# An antibody Fv against the BRCT domain of a DNA ligase

The target is the BRCT domain of DNA ligase from Idiomarina loihiensis: VQSDRLSGNTYVITGTLSTMTRDEAKSALEALGAKVASSVSKKTTALVAGENAGSKLTKAQSLGLDILDENALAELLSD

We start from these heavy (HC) and light (LC) chains, each numbered sequentially: VH: QVQLVESGPGRVKPSQTLSLTCTVSGDSITSIGLNWNWIRQPAGKELEWIGRIDSIETAYYNPSLKSRVTISVDRSKNEFSLTLNSVTAADTAVYFCGRNRRYPPGEYWGQGTLVTVSS VL: AIQMTQSPSTLSASVGDRVTITCRASQDVEGLLAWYQQKPGKAPKLLIYDADTLRSGVPTRFSGSGSGTEFTLTISSLQPDDFASYYCQQLMIPSTFGRGTKVEIK

Structure prediction before any mutation:
Amino acid sequence: VQSDRLSGNTYVITGTLSTMTRDEAKSALEALGAKVASSVSKKTTALVAGENAGSKLTKAQSLGLDILDENALAELLSD
Amino acid sequence: QVQLVESGPGRVKPSQTLSLTCTVSGDSITSIGLNWNWIRQPAGKELEWIGRIDSIETAYYNPSLKSRVTISVDRSKNEFSLTLNSVTAADTAVYFCGRNRRYPPGEYWGQGTLVTVSS
Amino acid sequence: AIQMTQSPSTLSASVGDRVTITCRASQDVEGLLAWYQQKPGKAPKLLIYDADTLRSGVPTRFSGSGSGTEFTLTISSLQPDDFASYYCQQLMIPSTFGRGTKVEIK
């Protein structure tokens, strides 16, 4: 863990990212103190959605969760 | 402490556009996990959710209002806004802005501002 | 959109009474249900979130229960400060409120 900046936050990653792998995105978020979960719940802070995001995107939208595209993820990680 | 304050005209003529602004202090409008809501309540009537905007500026609207409503963010002023087109007397209500957090749950409301639609 | 049917519309009660208000959702809301108290001229105040979790600072005489589509707000012993209107809200998108319950002095 490199920072606590995202401590207390939980993310789910779905779909295919173009500039990094899901494992790289997971590692980057965890380095900032976040948790990365495999399934969407009401406790999820945001869903990171790449191309061809499936049922996890539908679930996240119905729960009203924040949806981050790859640009938003990059912005989150750089801060 | 988080504070939300609604501002805008108290009266709007029929067929014109209602515009309101919510000024946010004690929090950043861009914080991940926070959602910024507009809710209204006609006098003596039920609360109605108008819509919300999230930290990446994705907006969701009540289907009954969707054709007339826009919610937007001004990051530089730490504000979010409501625009409702083509108003009628049925749009007369107290308008509240609000902040919601999904996890951990938390909620703040402004005090509300009355908007009257009349000639 | 998910419709919320709240009952009763009006409830007359005395100080000390146990008060029960119900909301039924037209479909499963995943426990994303909040209860609010509103007094005239004021913004609603959050009492209960996630169906059954009491907000910090809210008196323990308030409790929430339910899951799926049926939810209940209970005031175990009504106090003078509790005469107000109460609303449920489901927080899936698009969000909807119940029509409210006015709790009046008997």

Nothing here has been measured: all structures and effects on binding are model predictions.

## CDR-H2 and the surrounding loops

After HC N35V + HC S55N + LC L32M + LC M92Q, predicted binding is worse than that of the starting design. LC Leu32 originally rests against the target's Lys42 and Leu63, while HC Asn35 and LC Met92 only graze the target and HC Ser55 makes no lasting contact. The variant cannot be placed reliably, and we cannot single out a cause.

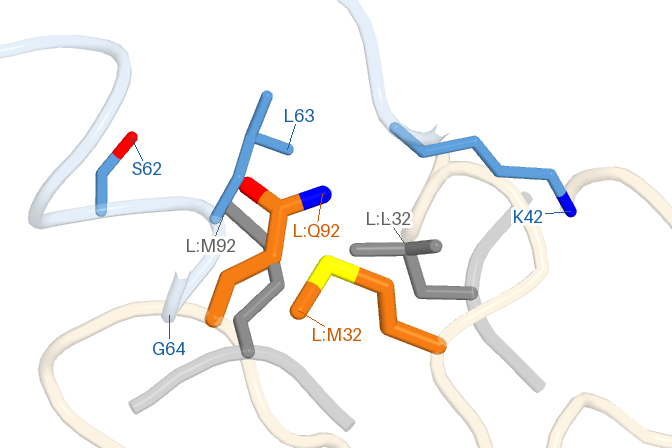
LC L32M + LC M92Q near target Lys42, Ser62, Leu63 and Gly64, with old side chains gray, new ones orange and target residues blue. Each close-up shows one of several predicted models, with close polar atoms joined by dashes; the text counts only contacts that most of the models share.

The HC I56T mutant should bind more avidly than the starting design. Isoleucine leans on the target's Ile67, whereas threonine just brushes Ile67 and Leu68, and HC Ile32 gains contact with target Asp66. Perhaps the smaller, polar side chain lets neighbouring loops settle. We carry it forward.

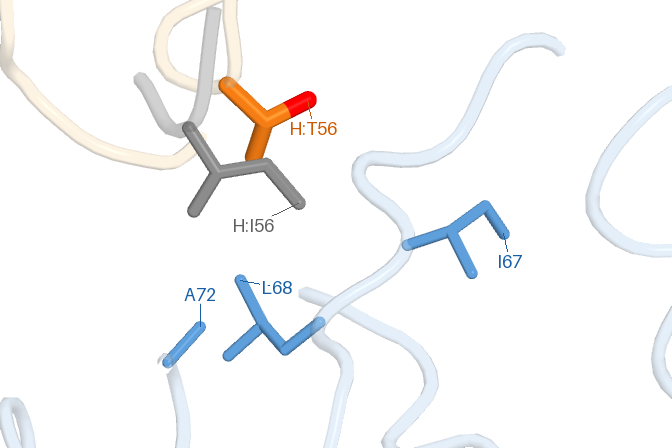
HC I56T beside target Ile67, Leu68 and Ala72.

HC R52S + HC Y60G is predicted to reduce affinity sharply. Arg52 lies against the target's Gly64 and hydrogen-bonds to its backbone, and Tyr60 skims target Gln61. With both large side chains gone, the model finds no dependable binding geometry.

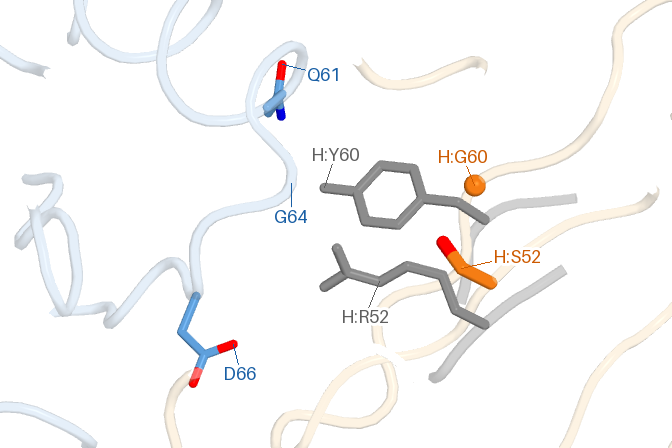
HC R52S + HC Y60G with target Gln61, Gly64 and Asp66.

## The CDR3 loops and their neighbours

Following HC Y103Q, we expect the target to be bound worse than by the best design so far. Tyrosine sits against the target's Lys43, but glutamine only grazes Lys42 and Lys43. An aromatic ring offers a broad face to a lysine's hydrocarbon stem, which a flexible amide probably cannot match.

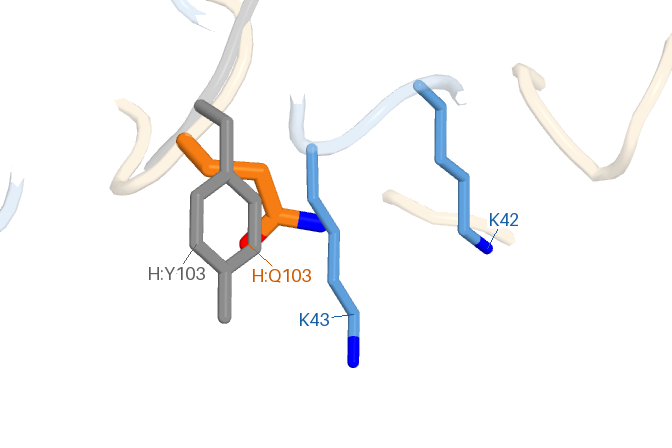
HC Y103Q beside target Lys42 and Lys43.

In this model, LC I93Q appears to leave the antibody better at binding. Both residues make a backbone-to-backbone hydrogen bond with the target's Ser62 and lie against Gly64, so the contacts do not explain the gain. Gln93 joins the best design so far.

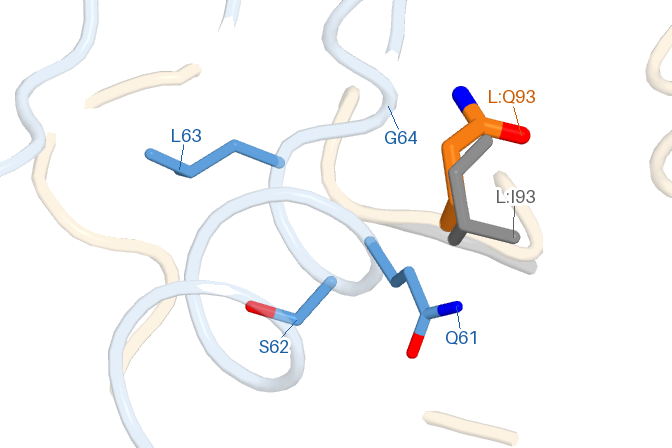
LC I93Q with target Gln61, Ser62, Leu63 and Gly64.

Swapping in HC R102K + LC D50N is expected to give a much weaker binder. Arg102 rests on the target's Lys42 and hydrogen-bonds to the backbone of Leu63, while Asp50 lightly touches Lys42. The variant has no reliable placement. Losing a negative charge near that lysine may matter, but the two changes are not separated.

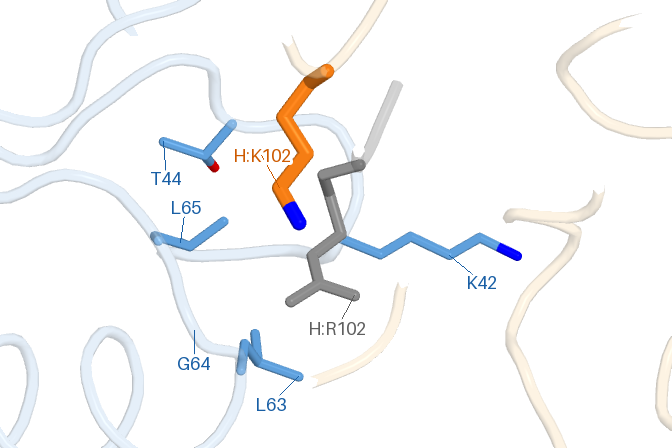
HC R102K among target Lys42, Thr44, Leu63, Gly64 and Leu65.

Predicted binding after HC Y103R is far worse than that of the best design so far. The ring against the target's Lys43 is gone again, and this time the model cannot settle on a complex. Placing a positive charge beside a pair of lysines plausibly compounds the loss.

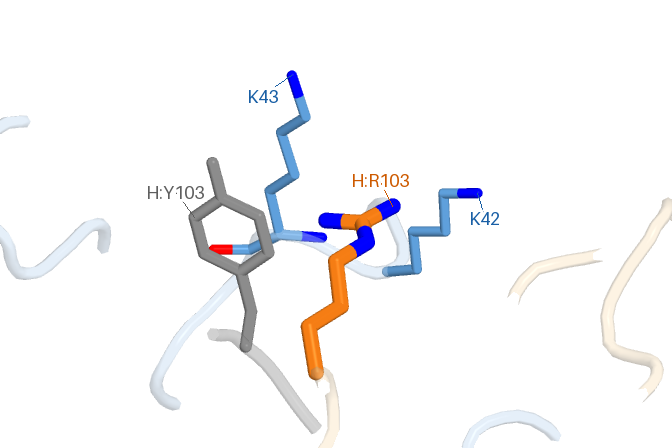
HC Y103R, laid onto the earlier design's pose, beside target Lys42 and Lys43.

The HC R52Y + LC D50G mutant should bind far less avidly, by the model's estimate. It gives up both the arginine that bonds to target Gly64 and the acid near target Lys42, and its position becomes uncertain. Each site has now changed in another poor variant, but neither has changed alone.

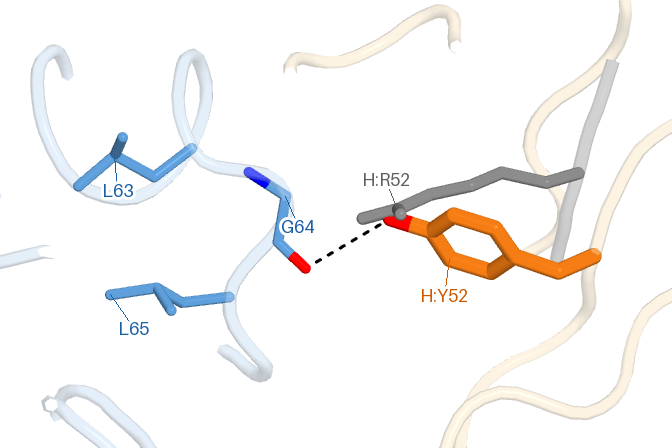
HC R52Y near target Leu63, Gly64 and Leu65.

## Around the target's Leu63 and Asp66

HC I32L + HC R102L is predicted to enhance affinity, and both changes stay. Leu32 keeps isoleucine's contacts with the target's Asp66 and Leu68, though not Leu76. Leu102 gives up arginine's hydrogen bond and only brushes target Lys42, Leu63 and Leu65. Notice that the contacts thin out. Removing a positive charge beside Lys42 might compensate, although either change could be responsible.

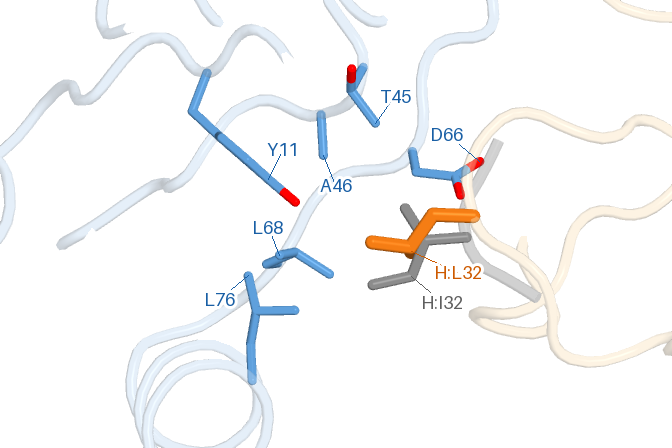
HC I32L with target Tyr11, Thr45, Ala46, Asp66, Leu68 and Leu76.

Following LC L91Y, the target is expected to be bound far worse. Leucine makes only glancing contact with target Leu63, yet with tyrosine no convincing complex emerges. So slight a contact hardly explains this; tyrosine may disturb the antibody's own loops.

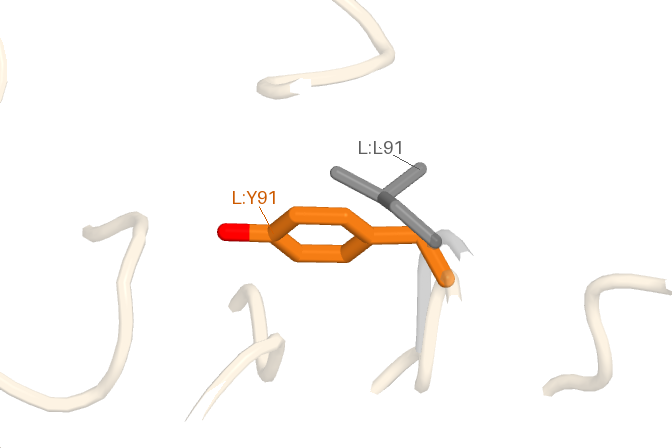
LC L91Y laid onto the earlier design's pose, with no target residue close enough to draw.

In this model, HC S55L appears to leave the antibody much worse at binding. In the best design so far, Ser55 hydrogen-bonds to the target's Asp66. Leucine still touches that aspartate but cannot replace the hydroxyl's bond, and a carboxylate is probably poorly served by a greasy neighbour.

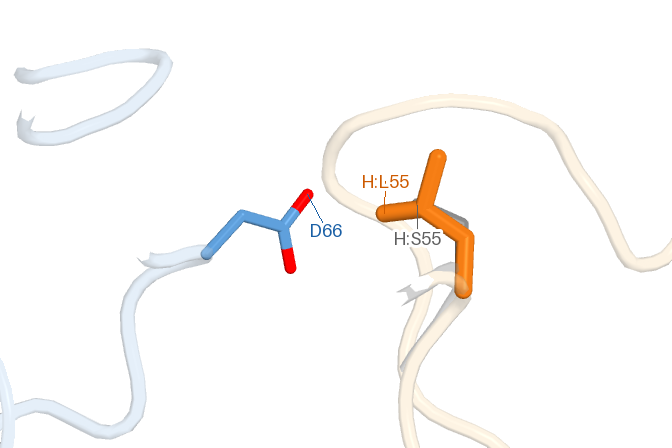
HC S55L beside target Asp66.

Swapping in HC N35Q + LC M92L gives a stronger predicted binder, and we keep both. Asn35 scarcely reaches the target's Gly64, whereas glutamine, one methylene longer, hydrogen-bonds to the backbone of Leu63 and Gly64. On the LC, Leu92 touches target Leu63 more lightly than methionine does, and Gln93 loses contact with Gly64. The added reach is an attractive explanation, but it is not tested alone.

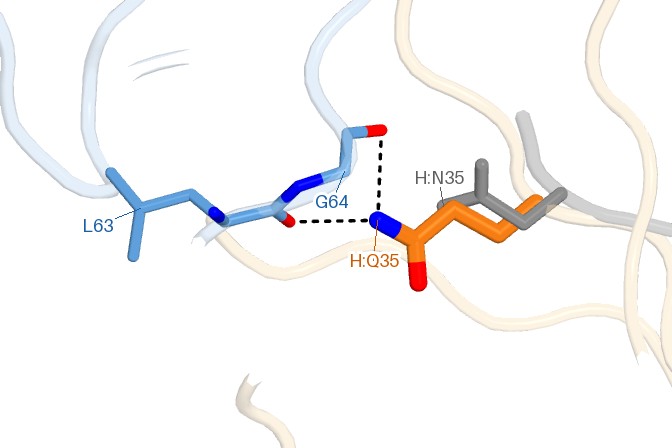
HC N35Q with target Leu63 and Gly64.

## The light-chain rim and the heavy-chain loops

Predicted binding after LC R55K + LC L91F is on par with that of the best design so far, which therefore stands. Neither residue at position 55 holds a contact with the target. Leu91 now has no stable contact either, and phenylalanine merely skims target Ser62 and Leu63. A ring can evidently fit here, so tyrosine's trouble may be its hydroxyl, though the surrounding sequence also differs.

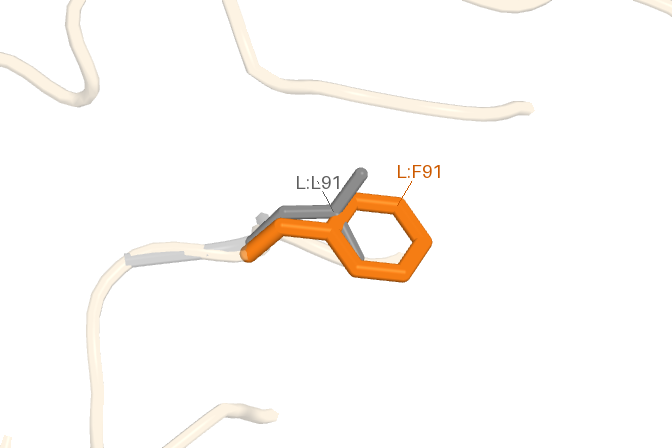
LC L91F, with no target residue near enough to show.

The HC L32V + HC R52T + HC Y60L + HC L102I mutant is expected to bind far less avidly. Beforehand, Leu32 meets the target's Asp66 and Leu68, Arg52 meets Gly64, and Leu102 meets Lys42 and Leu63. Tyr60 now lies along target Gln61 and Gly64, bonding to the Gln61 backbone. With all of these reshaped at once, the model cannot place the antibody with confidence.

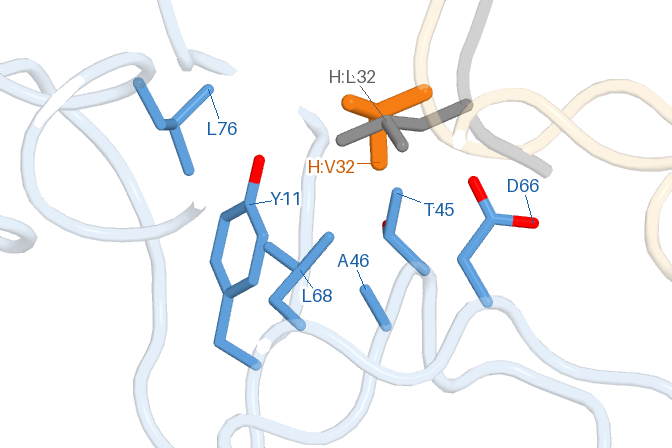
HC L32V with target Tyr11, Thr45, Ala46, Asp66, Leu68 and Leu76.

HC D54T is computed to be affinity-neutral, and we leave it behind. Asp54 puts a negative charge against the target's Asp66. Threonine replaces that with a hydrogen bond, and HC Ser55 and Thr56 gain bonds to Asp66 too. However, HC Tyr60 loses its bond to target Gln61, which may offset the benefit.

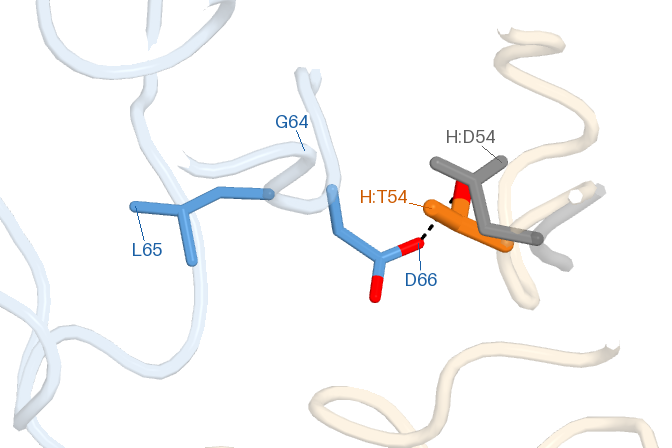
HC D54T beside target Gly64, Leu65 and Asp66.

Following HC D54N + HC G106D + LC R55K + LC L91F, the target is predicted to be bound better than by the best design so far, and all four changes are kept. Asn54 removes the like charge, stays against target Asp66 and hydrogen-bonds to the backbone of Gly64 and Leu65. HC Thr56 gains bonds to Asp66, and HC Ser55 now bonds to it through the backbone instead of the side chain.

HC position 106 and LC position 55 make no steady contact before or after, and LC Phe91 just grazes target Ser62. Since the LC pair was neutral by itself, the gain probably involves the HC changes. Threonine also removed the charge without helping, so asparagine's backbone bonds may be the difference, though Asp106 could act indirectly.

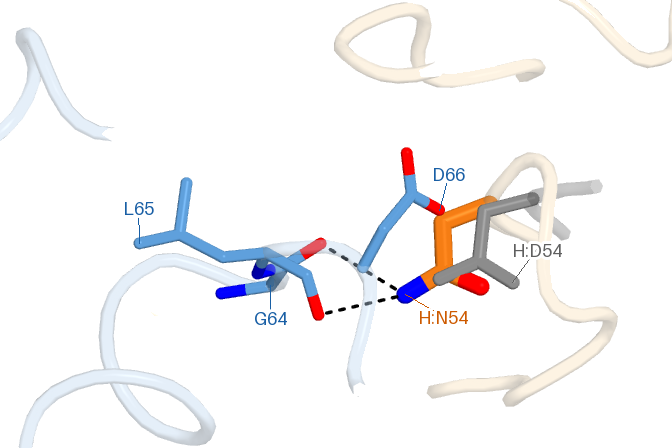
HC D54N beside target Gly64, Leu65 and Asp66.

## The whole interface

That last variant is the overall best, with a confidently modelled interface and far better predicted binding than the starting design: VH: QVQLVESGPGRVKPSQTLSLTCTVSGDSITSLGLQWNWIRQPAGKELEWIGRINSTETAYYNPSLKSRVTISVDRSKNEFSLTLNSVTAADTAVYFCGRNRLYPPDEYWGQGTLVTVSS VL: AIQMTQSPSTLSASVGDRVTITCRASQDVEGLLAWYQQKPGKAPKLLIYDADTLKSGVPTRFSGSGSGTEFTLTISSLQPDDFASYYCQQFLQPSTFGRGTKVEIK

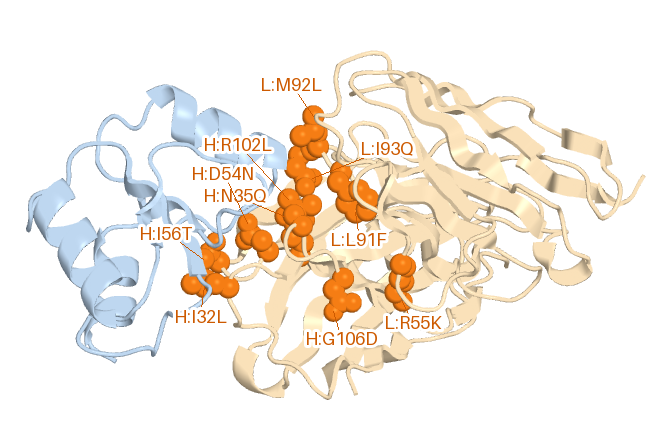
The final complex, with the target pale blue, the antibody pale orange and side chains that differ from the start as orange spheres.

So what does this target want? The predictions favor hydrogen-bonding partners along its exposed backbone from Ser62 to Ile67, supplied here by HC Gln35, HC Asn54, HC Thr56 and the main chain of LC Gln93. Around target Asp66, they favor small, neutral, polar side chains at HC 54 to 56, helped by the backbone of HC Gly33.

Nonpolar surfaces flank these bonds. HC Leu32 covers target Leu68, HC Tyr60 lies along Gln61 and Gly64, and HC Leu102 meets Lys42 and Leu63. The target's lysines appear to suit rings, aliphatic side chains and acids: HC Tyr103 rests on Lys43, LC Leu32 and Asp50 meet Lys42, and LC Glu30 pairs with Lys59. The last two contacts are salt bridges.

The predictions argue against leucine at HC 55, glutamine or especially arginine at HC 103, and tyrosine at LC 91. They also favor leaving HC Arg52, HC Tyr60 and LC Asp50 in place, although that evidence comes only from combined changes.